# Reshaping a nanobody against dihydroorotate dehydrogenase

Our target was dihydroorotate dehydrogenase from Hyphomicrobiales.

Target sequence: MTTPDLIYKIATEAAYAPARHASAFAGMPIDAADGYIHFSTATQLAETLRLHFAGQSGLVILGVRTAGLGENLVWEASRGGALFPHLYGGPLPASAIAFEAKVDVAADGSCTLPEAVR

Starting nanobody, numbered sequentially: QVQLQESGGGLVQAGGSLRLSCAASGRTFSEYRMGWFRQAPGKEREFVATISAYRGRTYYTDSVKGRFTISRDNAKNTVYLQMNSLKPDDTAVYYCAASDGLGLDPASPSSYFYWGQGTQVTVSS

The predicted pose of the binder on its target:
Amino acid sequence: MTTPDLIYKIATEAAYAPARHASAFAGMPIDAADGYIHFSTATQLAETLRLHFAGQSGLVILGVRTAGLGENLVWEASRGGALFPHLYGGPLPASAIAFEAKVDVAADGSCTLPEAVR
Amino acid sequence: QVQLQESGGGLVQAGGSLRLSCAASGRTFSEYRMGWFRQAPGKEREFVATISAYRGRTYYTDSVKGRFTISRDNAKNTVYLQMNSLKPDDTAVYYCAASDGLGLDPASPSSYFYWGQGTQVTVSS
Repeated sequence: MTTPDLIYKIATEAAYAPARHASAFAGMPIDAADGYIHFSTATQLAETLRLHFAGQSGLVILGVRTAGLGENLVWEASRGGALFPHLYGGPLPASAIAFEAKVDVAADGSCTLPEAVR
Repeated sequence: QVQLQESGGGLVQAGGSLRLSCAASGRTFSEYRMGWFRQAPGKEREFVATISAYRGRTYYTDSVKGRFTISRDNAKNTVYLQMNSLKPDDTAVYYCAASDGLGLDPASPSSYFYWGQGTQVTVSS
């Protein structure tokens, strides 16, 4: 498998807002509990939003460059047996964040992904 | 599809111990975050404990810390909940749950896709 240029983190706006003024983002409570930051690829993202975030607003999608994350970016089997990117070894460096985009997810789990998700 | 089946529930006196098991079938067990939730009559389902898919990290609700231990045996596709120093307030149906870990909060039922049928735990005073 070739490593994609970008991977994606879903966060709440409230949780991410302090990181805009910091050197790194620590992730969400699930990431702290697991000891690694969970991401999705572009092709995994819509299903992640539908399954976990139906009816939620106040979400942001962070586009994250895989270059420079090094050996701590590990691809491990998860939903459906597919490989998902997991970042071990600490917080997500702010320098790796290429963009952020707001998203709201309808009650049925549908949403429009930001055009930057590719 | 993943199917989950709890066992090990029963009646126990306060101060006693009980070990719950949850056997998983279907997909590889090692890929899933596993959790235990419980529901007492007339109350909402509440988080008890969770264990990560990788590295075995554990997280507990405050009322069970130091008394309950979640563990997993990937060779047997089984997650366990060891419950010590049981109290009447622990009386509930206990549910096993599984997830991919891509939600926001491991303590939320909405973070879990697959659920067992539940096993009754009754703690008498």

The structures here are models, so every effect on binding is a prediction too.

## D105E

The first swap, D105E in CDR3, outperformed the starting design in silico. Aspartate had only grazed the target's P29 and I30, while glutamate rested against P29, probably thanks to its extra methylene. This design became our template, the best so far.

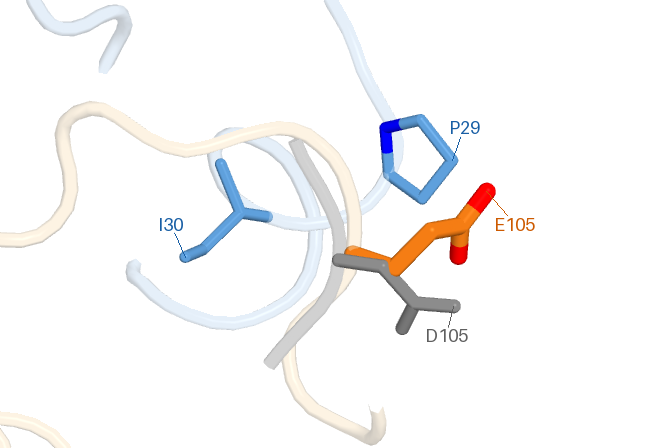
D105E beside target P29 and I30, with the old side chain gray, the new orange and the target blue. Here and below, any dashes link polar atoms that lie close in one sampled model; the discussion ignores those that don't recur across predictions.

## G101P

G101P, also in CDR3, was predicted to weaken binding. Proline kept the backbone hydrogen bond to target H38 and added packing there, but the binder's Y54 and L102 lost touch with target Y36 and F39, respectively. Perhaps the loop needed glycine's flexibility, so glycine stayed.

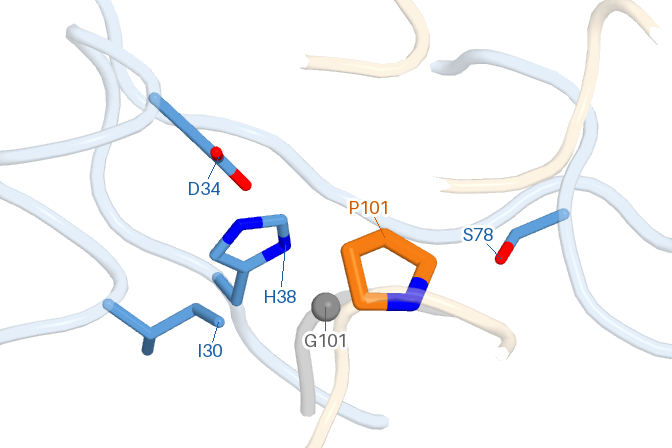
G101P with target I30, D34, H38 and S78.

## E31Y

In CDR1, E31Y outperformed the template in silico and was carried forward. Both residues lay against target A77 and S78, but tyrosine traded a hydrogen bond to the G81 backbone for packing there. A broad ring may suit these small residues.

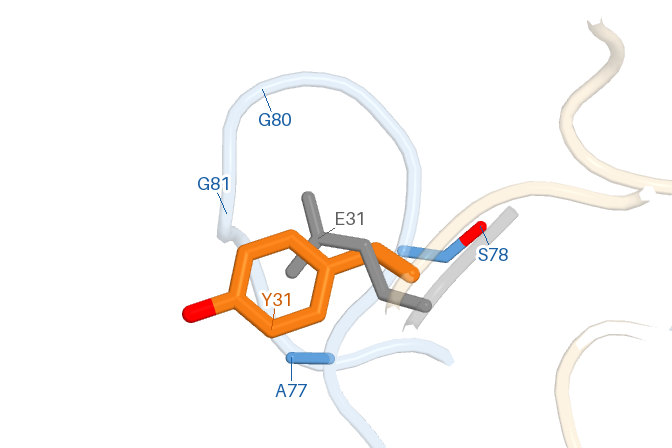
E31Y with target A77, S78, G80 and G81.

## S110G and F113W

Together, S110G and F113W left predicted binding about the same, and neither was kept. In CDR3, glycine gave up serine's faint contact with target H52. Tryptophan leaned on target L51, whereas phenylalanine had met H52 and R79, so the bigger ring essentially changed partners.

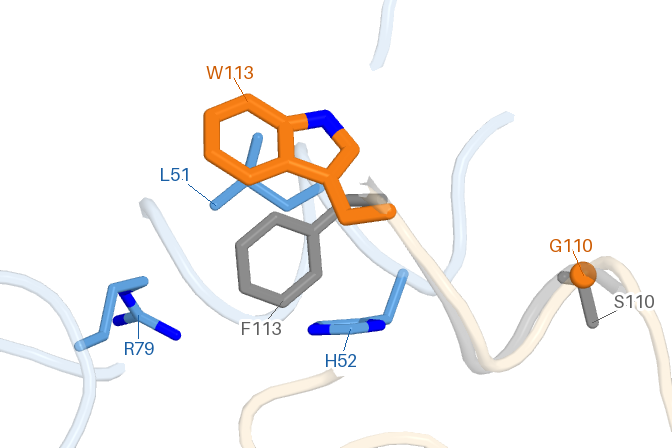
F113W and S110G near target L51, H52 and R79.

## L102W and G103Y

The CDR3 pair L102W and G103Y underperformed badly in silico and was dropped. Leucine had nestled among target H38, F39, T48 and F84; tryptophan reached only H38. Tyrosine settled against target H52, while the binder's D100 lost its hold on H52 and its salt bridge to R79. Crowding seems likely, though we cannot single out either swap.

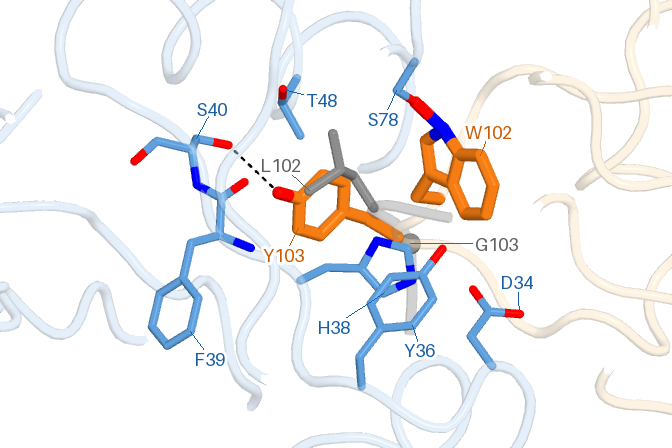
L102W and G103Y amid target residues including H38, F39 and T48.

## Y54T

Over in CDR2, Y54T was predicted to weaken binding, so tyrosine remained. It had covered target Y36, E76 and H86 and hydrogen-bonded to the A77 backbone. Threonine hardly met that surface, presumably because it was too short.

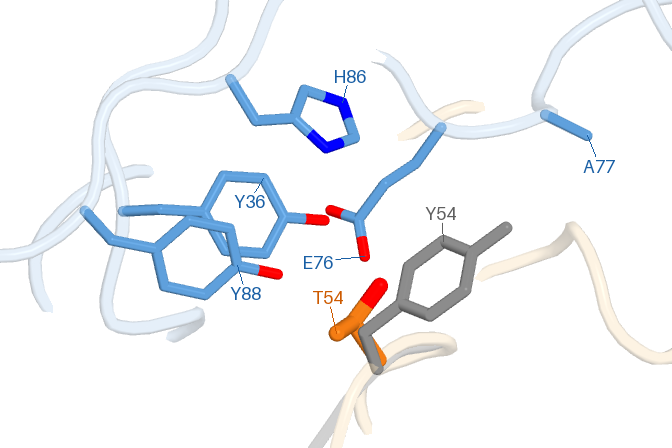
Y54T with target Y36, E76, A77, H86 and Y88.

## L104F and E105F

L104F with E105F was predicted to strengthen binding, and both entered the template. Look at CDR3 position 104: phenylalanine preserved leucine's contacts with target T12, M28 and F53 and the backbone hydrogen bond with I30, then reached I10, A11 and L59 too. F105 simply stayed against target P29. Better filling of a largely hydrophobic pocket is a plausible explanation, but neither swap was tested alone.

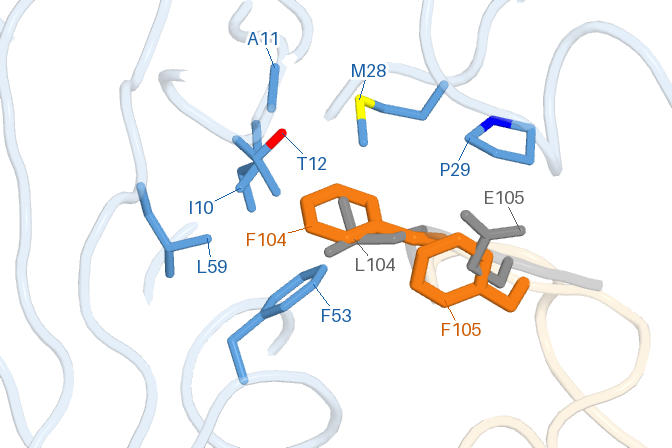
L104F and E105F with target residues including I10, M28, P29, F53 and L59.

## G103S

G103S made no clear difference in silico and was not adopted. Glycine's backbone hydrogen bond to target H52 gave way to serine packing against it, and the binder's L102 lost target T48. A small side chain was apparently tolerable here.

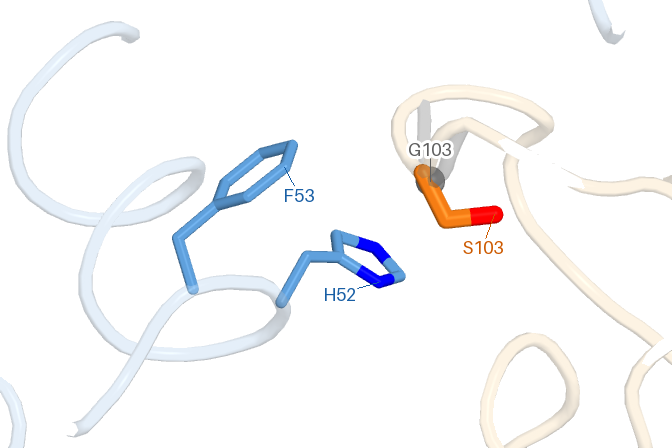
G103S beside target H52 and F53.

## Y31E and F113L

Next, Y31E with F113L outperformed the template in silico and replaced it. Glutamate still hydrogen-bonded to the target's G81 backbone, as tyrosine did in this template, but no longer lay against G81. Leucine held target L51 and H52 and added R79, while the binder's Y32 picked up R79 and G80. Since tyrosine had earlier beaten glutamate, L113 may have driven the gain, though this step could not show that.

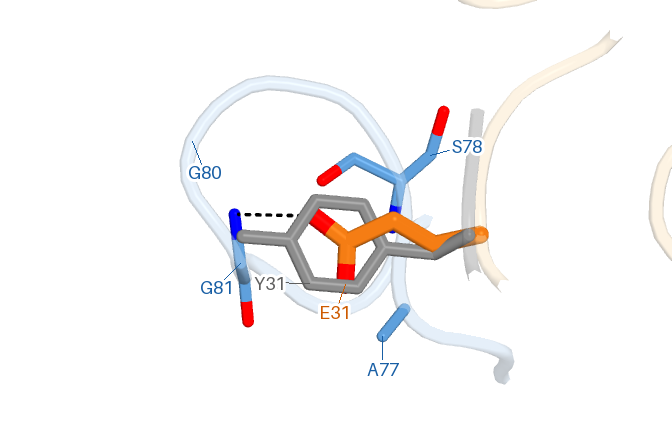
Y31E with target A77, S78, G80 and G81.

## Y54L and G103R

With Y54L and G103R, predicted binding weakened sharply, and the template stood. Leucine still touched target Y36 and E76, but its side chain offered no hydrogen bond, and the link to A77 disappeared. Arginine bonded to the target's H52 backbone, while the binder's Y32 lost R79 and G80. Missing polarity at 54, bulk at 103, or both could have been responsible.

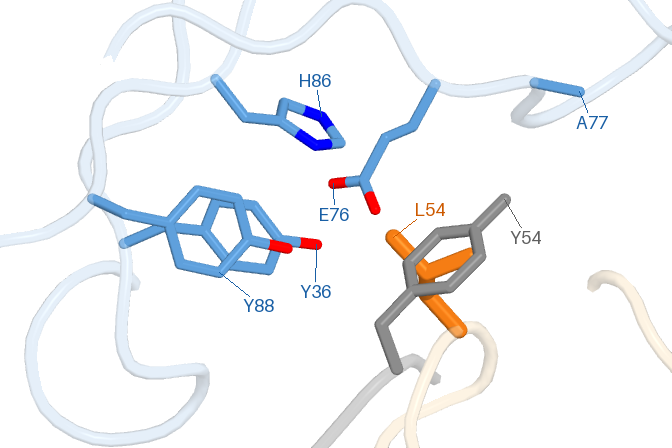
Y54L with target Y36, E76, A77, H86 and Y88.

## G101Q

G101Q fell far short of the template in silico and was discarded. Yet glutamine kept the backbone bond to target H38, touched D34 and H38, and hydrogen-bonded to Y36. Notice the cost elsewhere: the binder's Y32, R33 and Y54 each lost a contact. As with proline, adding a side chain here seemed to unsettle other parts of the interface.

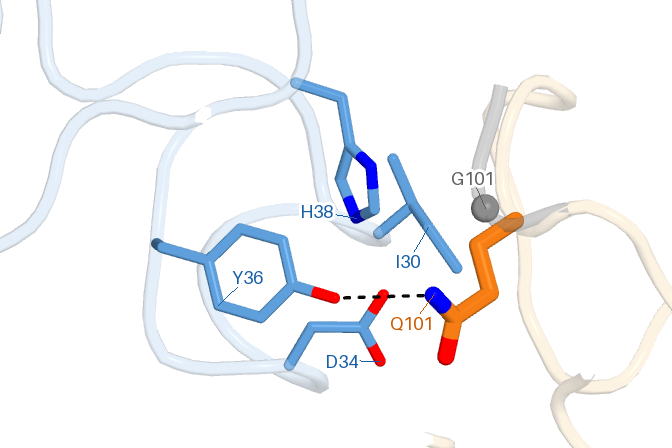
G101Q with target I30, D34, Y36 and H38.

## A53D and R57T

Predicted binding held roughly steady with A53D and R57T in CDR2, and we kept the template. Aspartate turned a glancing contact with target Y36 into packing and a hydrogen bond, while threonine lost arginine's bond to the target's A32 backbone. The effects may have cancelled.

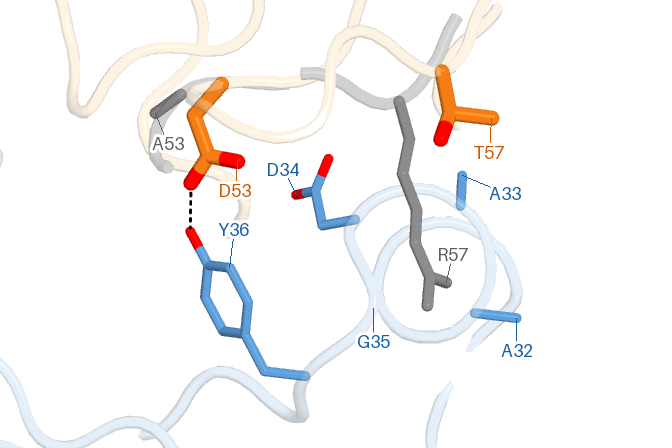
R57T and A53D along target A32 through Y36.

## E31Y and Y54R

Combining E31Y and Y54R was predicted to strengthen binding, giving us a new template. Y31 again lay against target G81. R54 preserved the contacts with target Y36 and E76 and the bond to the A77 backbone, and added a salt bridge to E76. Arginine offers tyrosine's reach and hydrogen bonding plus a complementary charge, although Y31 had helped before and may share the credit.

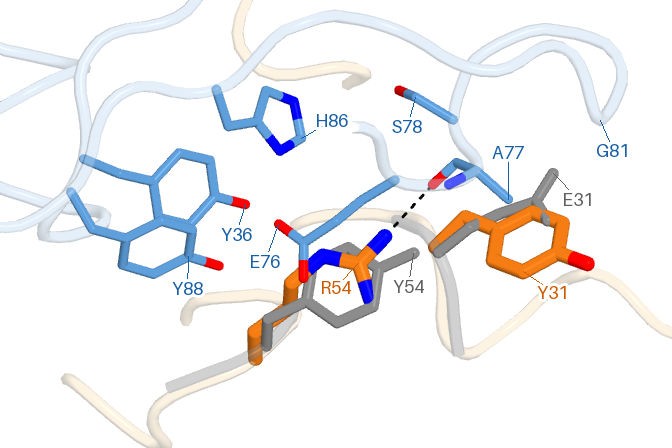
Y54R and E31Y with target residues including Y36, E76, A77 and G81.

## S110T

S110T performed much like the template in silico and was set aside. Both residues hydrogen-bonded to target H52 through their backbone, so the extra methyl apparently had little to offer.

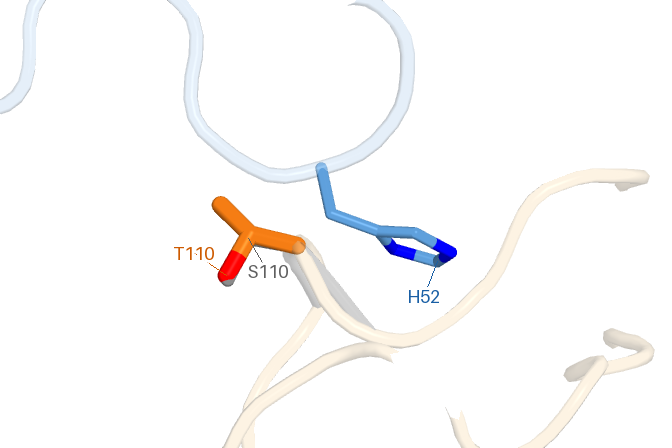
S110T beside target H52.

## L113I

For L113I, predicted binding hardly moved, and leucine stayed. Isoleucine retained target L51 and R79 but lost H52, suggesting some latitude in hydrophobic shape here.

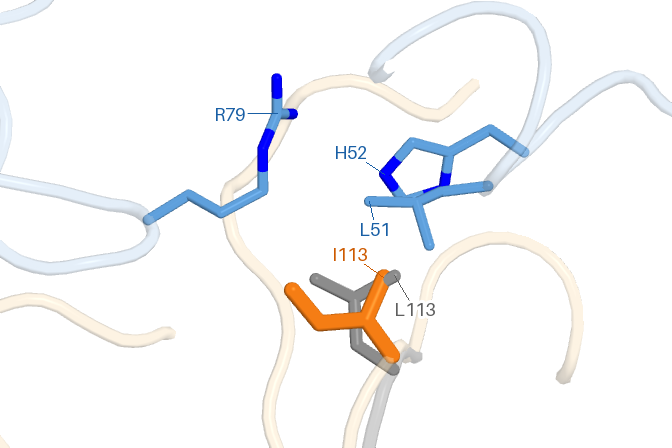
L113I with target L51, H52 and R79.

## R33L and D100Y

R33L with D100Y underperformed severely in silico and was rejected. The variant could not be placed reliably on the target, so its contacts are unknown. In the template, R33 in CDR1 formed a salt bridge with target D34, while D100 in CDR3 bridged to R79 and hydrogen-bonded to H52. Removing both charges may have cost the binder its anchoring.

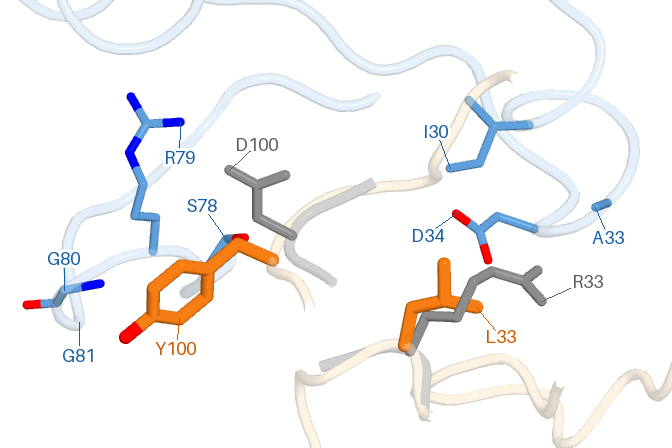
D100Y and R33L laid onto the earlier design's pose, near target residues including D34 and R79.

## R33I and R55N

R33I with R55N left predicted binding essentially unchanged, and neither was retained. Isoleucine gave up the salt bridge but rested against target I30 and D34. In CDR2, asparagine bonded to the target's D34 backbone, where arginine had engaged G35 and Y88. So the charge at 33 was dispensable in this setting, which points toward D100Y in the previous step without proving it.

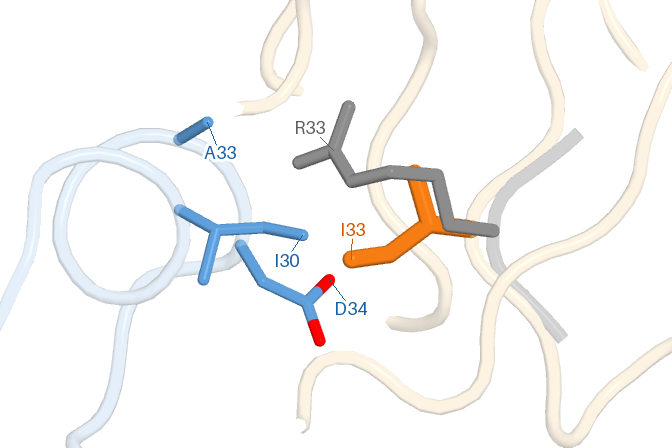
R33I with target I30, A33 and D34.

## The resulting design

The best design was the template from the E31Y and Y54R step. Carrying E31Y, Y54R, L104F, D105F and F113L relative to the start, it far outperformed that nanobody in silico, with a confidently modelled interface.

Final sequence: QVQLQESGGGLVQAGGSLRLSCAASGRTFSYYRMGWFRQAPGKEREFVATISARRGRTYYTDSVKGRFTISRDNAKNTVYLQMNSLKPDDTAVYYCAASDGLGFFPASPSSYLYWGQGTQVTVSS

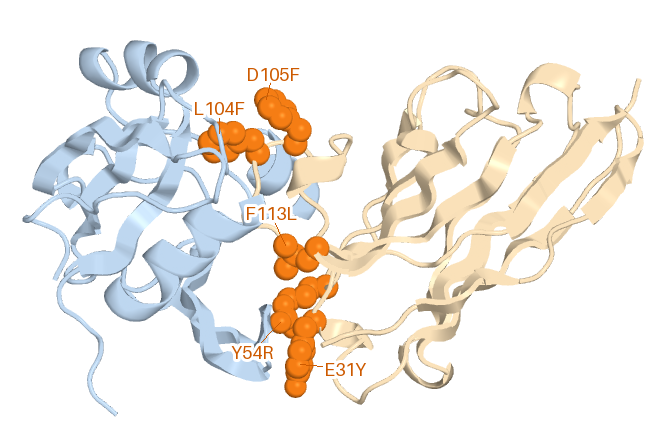
The final complex, target pale blue and binder pale orange, with side chains that differ from the start as orange spheres.

## What this target wants

So what did the predictions favor? They favored a hydrophobic CDR3, with L102 among target H38, F39, T48 and F84, an aromatic F104 in the pocket around M28, F53 and L59, and F105 and P106 against P29. At binder position 113, leucine or isoleucine suited target L51 and R79.

Around that core, the models favored D100 facing target H52 and R79, tyrosine at 31 over target A77, S78 and G81, and a long hydrogen-bond donor at 54, with arginine complementing target E76. Binder positions 33, 53, 55, 57 and 110 looked more forgiving.

The predictions argued against replacing the binder's G101 or shortening residue 54 and, from paired swaps only, against bulk at 102 and 103 or losing D100. A new contact was no guarantee of better predicted binding, particularly when others were lost along the way.